Mutating a nanobody against a VapC45 PIN-like domain

The nanobody covers a patch of the bacterial VapC45 PIN-like domain-containing protein where a helix runs into a loop, beside a strand and the chain's final stretch. Small and nonpolar side chains lie there among charged ones.

Target sequence: MKLLVDNNLAPRLGRGLGALFDGIHEVVHIKDKFGTGSLPDEAWIEALGKEGGWCVLSADRRIAAKKPSRDLFLRSNLIGFFPLPAVTRLPLTSLTARILYLWPVLETTAGAMDRGCFEVGIKGNRLRPIA

Starting nanobody: EVQLVESGGGLVQPGGSLRLSCAASGVDPDYSSMGWFRQAPGKGREFVATHKRSGDSSRTNYADSVKGRFTISRDNAGNSVYLQMNSLRAEDTAVYYCLFADERLAFRREEYLYWGQGTQVTVSS

All structures and outcomes here are computed, with a prediction rather than an assay deciding each verdict. Numbering is sequential along each chain, not an antibody scheme, and residues belong to the binder unless marked as the target's.

Initially, framework Phe37 and Trp115 rest on target Thr108, CDR2 faces target Asp114, and CDR3 reaches across target Met113 and Phe118.

Problem: Is a candidate with threonine 50 to valine and arginine 109 to glycine worth synthesizing for tighter binding?

Solution: Likely so; predicted binding improves greatly, making this the running best. In CDR2, Val50 grazes target Gly111 much as threonine did. In CDR3, Gly109 brushes target Pro129 where arginine had no stable partner. Elsewhere, Phe107 gains target Ala131 and Glu103 shifts its packing from target Met113 to Arg115, suggesting that CDR3 settles differently. Neither mutation can be credited alone.

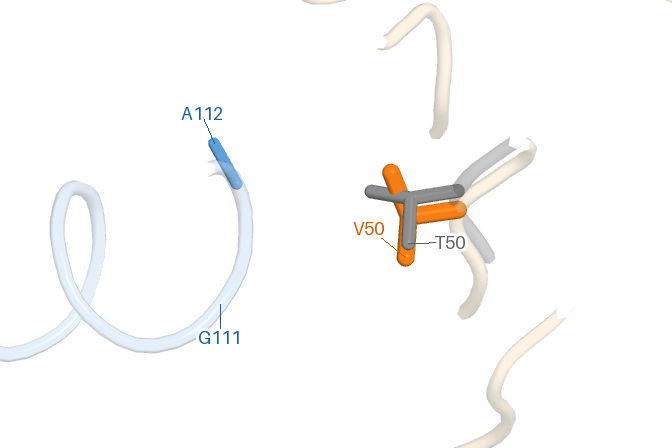
Threonine 50 to valine beside target Gly111 and Ala112, with the old side chain gray, the new one orange and target residues blue. The close-ups each come from a single predicted structure, whose polar contacts are dashed; the discussion ignores those that don't recur across predictions.

Problem: How does valine 50 to threonine with lysine 52 to leucine look for binding?

Solution: Poor; predicted binding deteriorates sharply. In CDR2, Leu52 still lies against target Asp114 but cannot form lysine's salt bridge, while Thr50 makes only glancing contact. Phe107 loses target Ala131, and Tyr112 stops packing against target Thr109. Either mutation could be responsible.

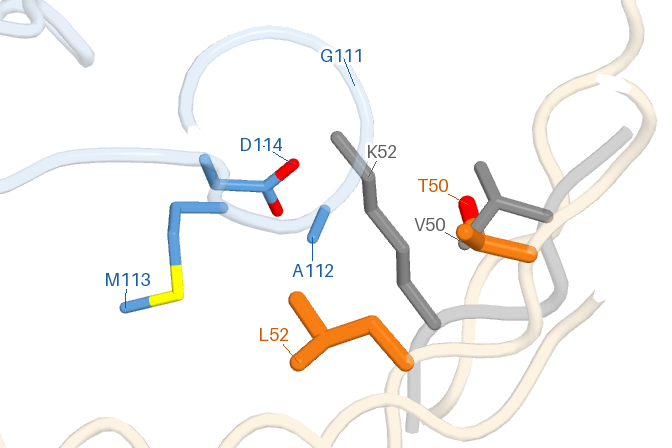
Lysine 52 to leucine and valine 50 to threonine beside target Gly111 through Asp114.

Problem: Is the binder improved by serine 33 to alanine and tyrosine 112 to valine?

Solution: It appears not; modelled binding is far worse, and the candidate cannot be placed reliably. In the running best, Ser33 of CDR1 hydrogen-bonds to the backbone of target Ala112. Tyr112 of CDR3 hydrogen-bonds to target Thr109 and nestles against target Met113, Phe118 and Pro129. Both replacements lack a hydroxyl, and valine is probably too short to fill the ring's place.

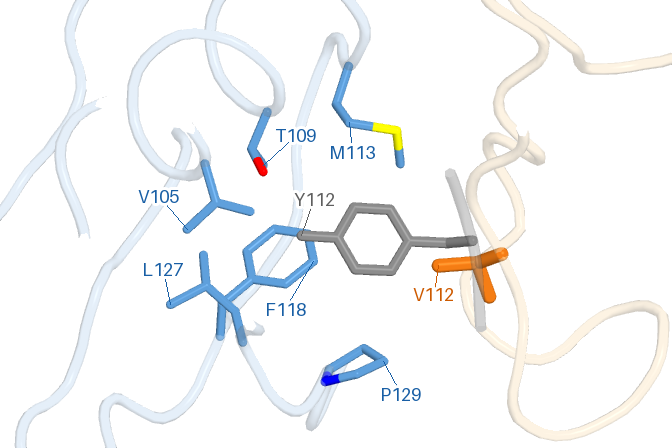
Tyrosine 112 to valine, overlaid on the earlier pose, near target Thr109, Met113 and Phe118.

Problem: Would serine 33 to methionine with tyrosine 112 to methionine be worth making?

Solution: No, it is predicted to bind much worse, with no dependable pose. Methionine is nonpolar and flexible, so it probably replaces neither serine's compact hydrogen bond nor tyrosine's flat, hydroxyl-tipped ring.

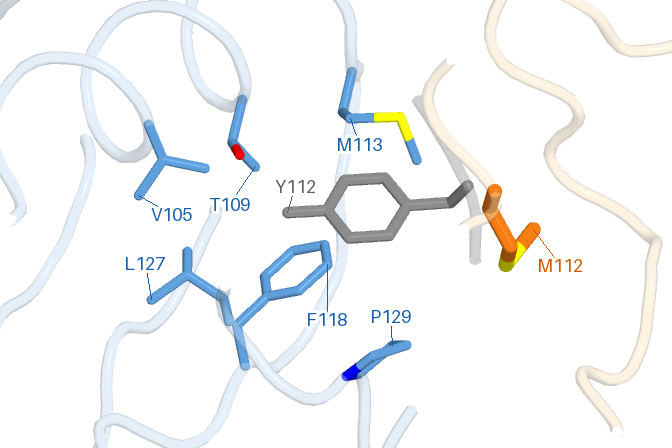
Tyrosine 112 to methionine, overlaid on the earlier pose, near target Met113, Phe118 and Pro129.

Problem: How do arginine 59 to tryptophan and glutamate 110 to valine look?

Solution: Poor; computed binding falls steeply and the placement is uncertain. Tryptophan cannot keep the salt bridge from Arg59 in CDR2 to target Asp114. That seems the likelier cost, since Glu110 in CDR3 only skims target Pro129, but the two are not separated.

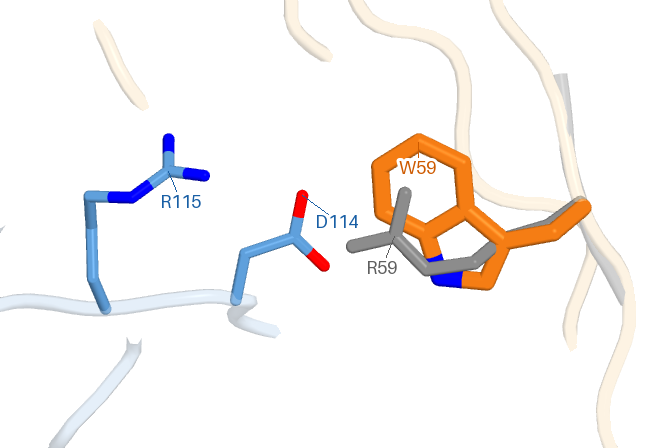
Arginine 59 to tryptophan beside target Asp114 and Arg115.

Problem: Do lysine 52 to arginine and glycine 109 to arginine improve the binder?

Solution: Apparently not; predicted binding worsens greatly, leaving no trustworthy arrangement. Arginine keeps the charge with which Lys52 pairs with target Asp114, so charge alone seems insufficient. Its broader tip, or the bulk restored at 109 near target Pro129, may fit badly.

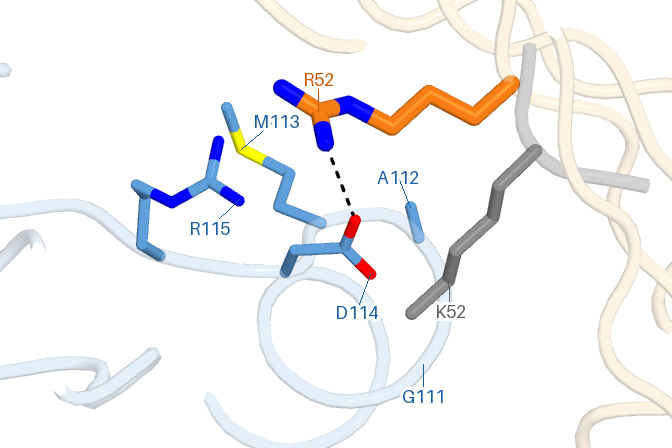
Lysine 52 to arginine beside target Gly111 through Arg115.

Problem: Is lysine 52 to asparagine with glutamate 103 to asparagine worth synthesizing?

Solution: No, binding is expected to be much weaker, and the pose is unresolved. Short, neutral amides give up the salt bridges from Lys52 to target Asp114 and from Glu103, in CDR3, to target Arg115, plausibly loosening the hold on that loop.

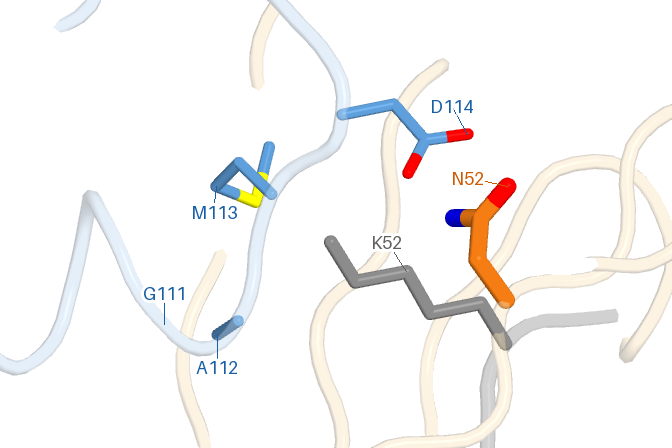
Lysine 52 to asparagine beside target Gly111 through Asp114.

Problem: How do serine 33 to tryptophan and alanine 101 to methionine look for binding?

Solution: Poor; modelled binding drops heavily, without a credible pose. Ser33 bonds to target Ala112, and Ala101 in CDR3 lightly touches target Ala112 and Met113. Larger side chains probably lack room so near the target's backbone.

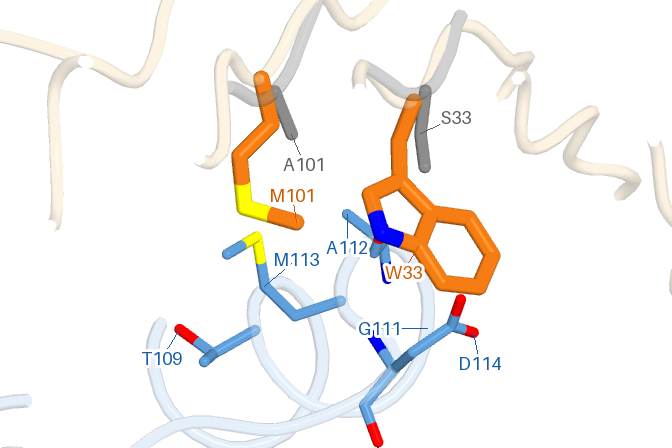
Serine 33 to tryptophan and alanine 101 to methionine, overlaid on the earlier pose, near target Ala112 and Met113.

Problem: Is the binder improved by serine 33 to glycine and phenylalanine 107 to tyrosine?

Solution: It appears so; predicted binding improves, and both mutations join the running best. Gly33 gives up serine's hydrogen bond, while Tyr107 in CDR3 keeps target Ala131 and adds target Leu74. Lys52, Ala101 and Glu103 now press against target Met113. Removing a side chain may allow a closer approach while tyrosine extends the covered surface, though their shares are unknown.

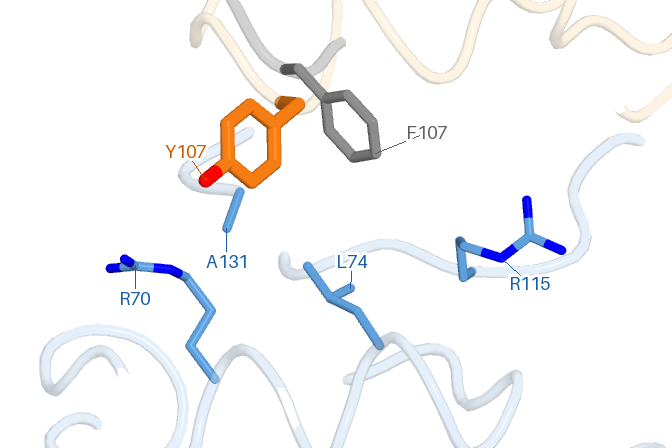
Phenylalanine 107 to tyrosine among target Arg70, Leu74, Arg115 and Ala131.

Problem: Does glutamate 103 to glycine with glycine 109 to aspartate merit synthesis?

Solution: No, it is predicted to bind far worse. Glu103 packs against target Met113, bonds to the backbone of target Asp114 and pairs with target Arg115; glycine merely brushes the methionine. Ala101, Ala106 and Tyr107 also lose packing. Asp109 gains a salt bridge to target Arg128, apparently too little to compensate.

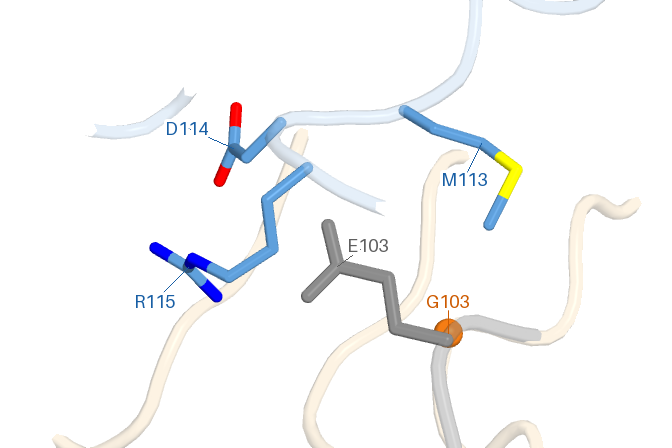
Glutamate 103 to glycine beside target Met113, Asp114 and Arg115.

Problem: How does valine 50 to proline with tyrosine 112 to lysine look?

Solution: Poor; computed binding deteriorates severely, and no reliable complex emerges. Lysine would bring a charge into tyrosine's largely nonpolar site, while proline may distort the binder's backbone opposite target Gly111 and Ala112.

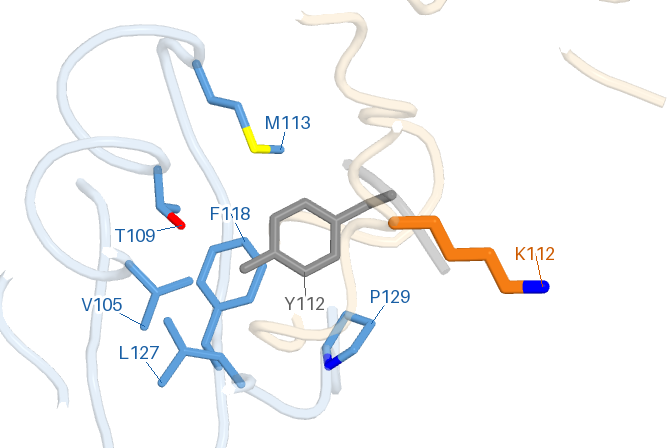
Tyrosine 112 to lysine, overlaid on the earlier pose, near target Thr109, Met113 and Phe118.

Problem: Do alanine 106 to leucine and tyrosine 112 to asparagine improve the binder?

Solution: It seems not; predicted binding is much weaker and the pose doubtful. Ala106 in CDR3 already rests on target Phe118, so leucine may crowd it. Asparagine can hydrogen-bond but lacks tyrosine's reach and packing surface.

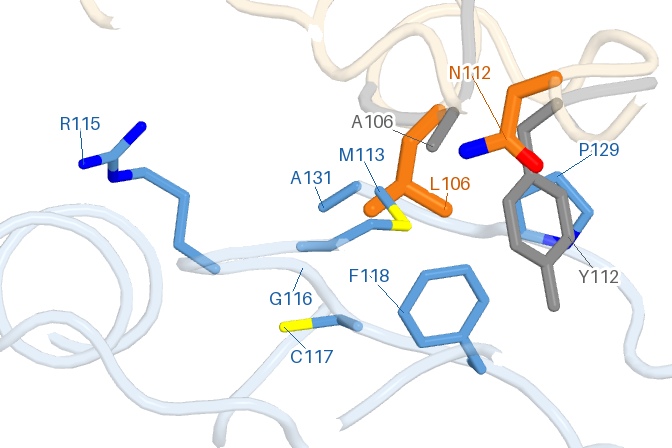
Alanine 106 to leucine and tyrosine 112 to asparagine, overlaid on the earlier pose, near target Phe118 and Pro129.

Problem: Is glycine 33 to valine with leucine 113 to tyrosine worth making?

Solution: No, it is expected to bind far worse, and its position is unclear. Branched valine may obstruct the approach to target Ala112, and tyrosine may be too large where Leu113 of CDR3 meets target Thr108.

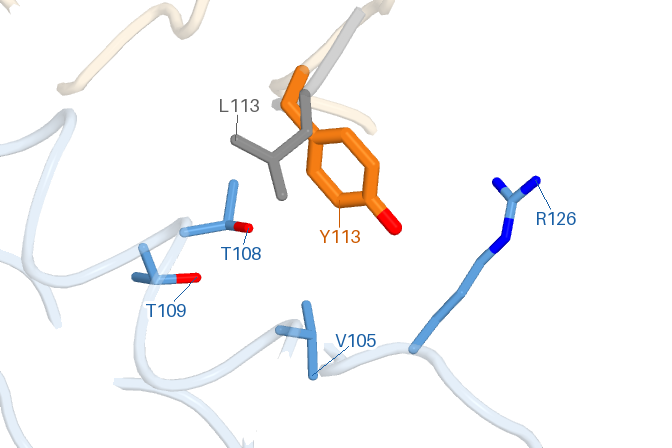
Leucine 113 to tyrosine, overlaid on the earlier pose, near target Val105, Thr108 and Thr109.

Problem: How do lysine 52 to leucine and arginine 104 to tyrosine look for binding?

Solution: Promising; predicted binding improves, and this candidate becomes the running best. Leu52 gives up a salt bridge to target Asp114 and a hydrogen bond to the backbone of target Met113, but packs along target Ala112 through Asp114. Gly33 gains a backbone-to-backbone hydrogen bond with target Ala112, Val50 settles against that alanine, and Tyr31 meets target Arg115. Position 104 in CDR3 has no lasting contact before or after, so contacts cannot explain its role. Leu52 fared badly alongside Thr50, Ser33 and Arg104, suggesting that its value depends on the surrounding sequence.

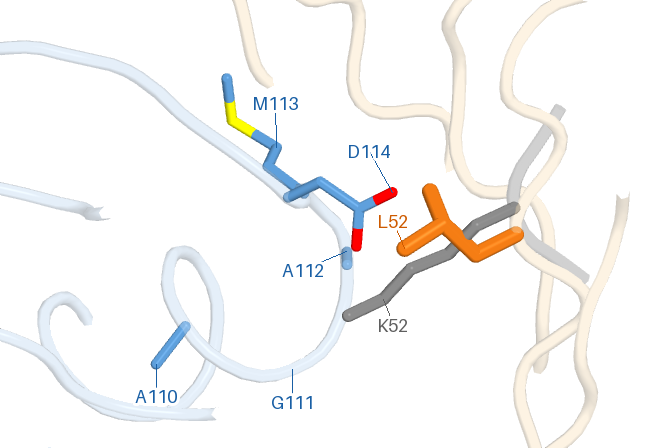
Lysine 52 to leucine beside target Ala110 through Asp114.

Problem: Is the binder improved by glutamate 111 to lysine and tyrosine 112 to tryptophan?

Solution: It appears not; modelled binding worsens sharply, with no convincing placement. Glu111 in CDR3 forms a salt bridge with target Arg126, which lysine would likely repel. Tryptophan stays aromatic but is bulkier and lacks tyrosine's hydroxyl.

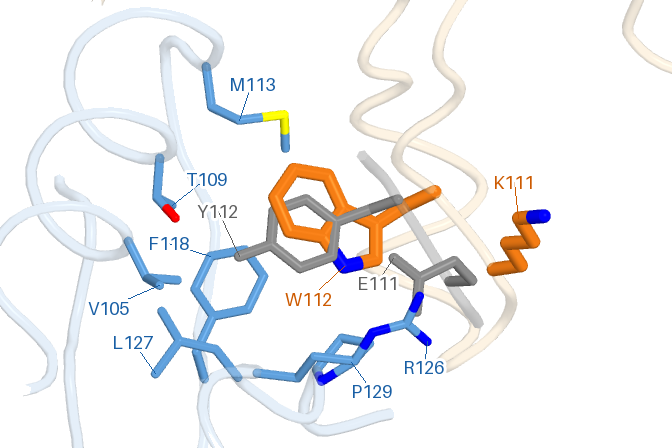
Tyrosine 112 to tryptophan and glutamate 111 to lysine near target Thr109, Phe118 and Arg126.

Problem: Would arginine 108 to leucine with leucine 113 to glycine be worth synthesizing?

Solution: No, predicted binding is much poorer and the pose unsettled. Arg108 in CDR3 only grazes target Ala131. The likelier cost is glycine, which removes leucine's packing against target Thr108 and may loosen the loop.

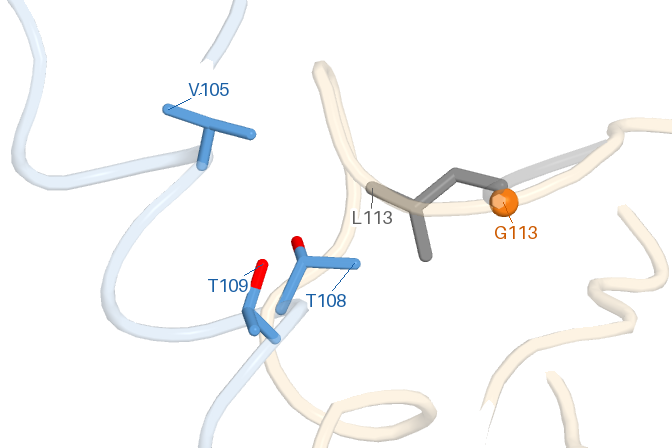
Leucine 113 to glycine, overlaid on the earlier pose, near target Val105, Thr108 and Thr109.

Problem: How do tyrosine 31 to asparagine and glutamate 103 to serine look?

Solution: Poor; computed binding declines greatly. Tyr31 in CDR1 and Glu103 both hold target Arg115, and neither shorter replacement does. Gly33 also loses its backbone bond and Tyr107 its contact with target Arg70, suggesting a wider loosening.

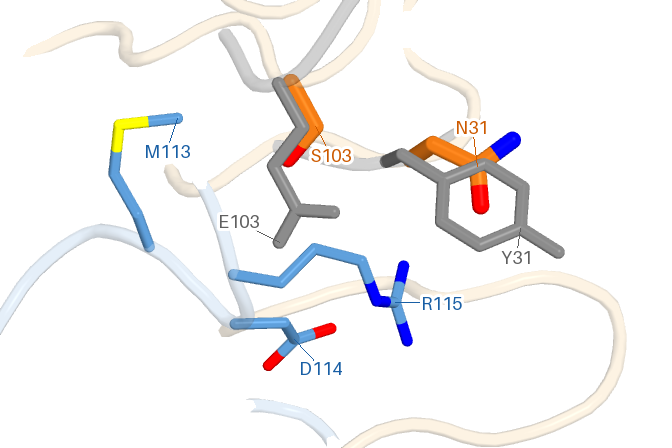
Glutamate 103 to serine and tyrosine 31 to asparagine beside target Met113, Asp114 and Arg115.

The best design overall carries Gly33, Val50, Leu52, Tyr104, Tyr107 and Gly109. Its interface is confidently modelled, and its predicted binding is far better than the starting nanobody's.

Final sequence: EVQLVESGGGLVQPGGSLRLSCAASGVDPDYSGMGWFRQAPGKGREFVAVHLRSGDSSRTNYADSVKGRFTISRDNAGNSVYLQMNSLRAEDTAVYYCLFADEYLAYRGEEYLYWGQGTQVTVSS

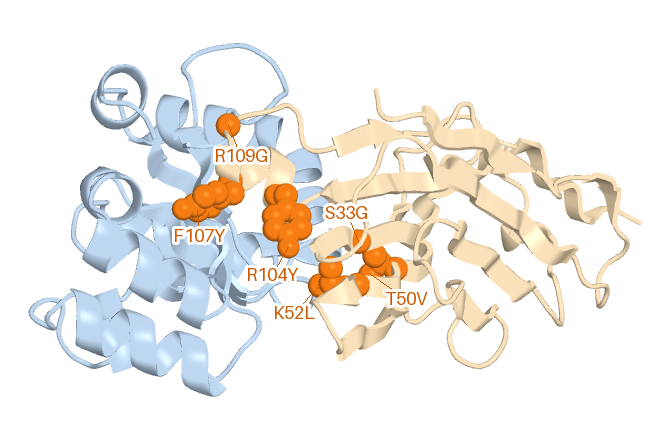
The final complex, with the target pale blue, the binder pale orange and side chains that differ from the start as orange spheres.

The predictions favor a binder that hugs the target from Ala112 to Arg115, although paired mutations make each positional preference an inference. That means glycine at 33, a small Ala101, and nonpolar Val50 and Leu52 together. Arg59 answers the charge of target Asp114, while Glu103, helped by Tyr31, holds target Arg115.

Nearby, they favor Tyr112's ring and hydroxyl among target Thr109, Met113, Phe118 and Pro129, and nonpolar Phe37, Leu99, Leu113 and Trp115 around target Thr108. Small Ala106 suits target Phe118, Tyr107 reaches target Arg70 and Leu74, and acidic Glu111 pairs with target Arg126. They disfavor bulk at 33, 101 or 106, losing the charges at 59, 103 or 111, and every replacement tried for Tyr112 or Leu113.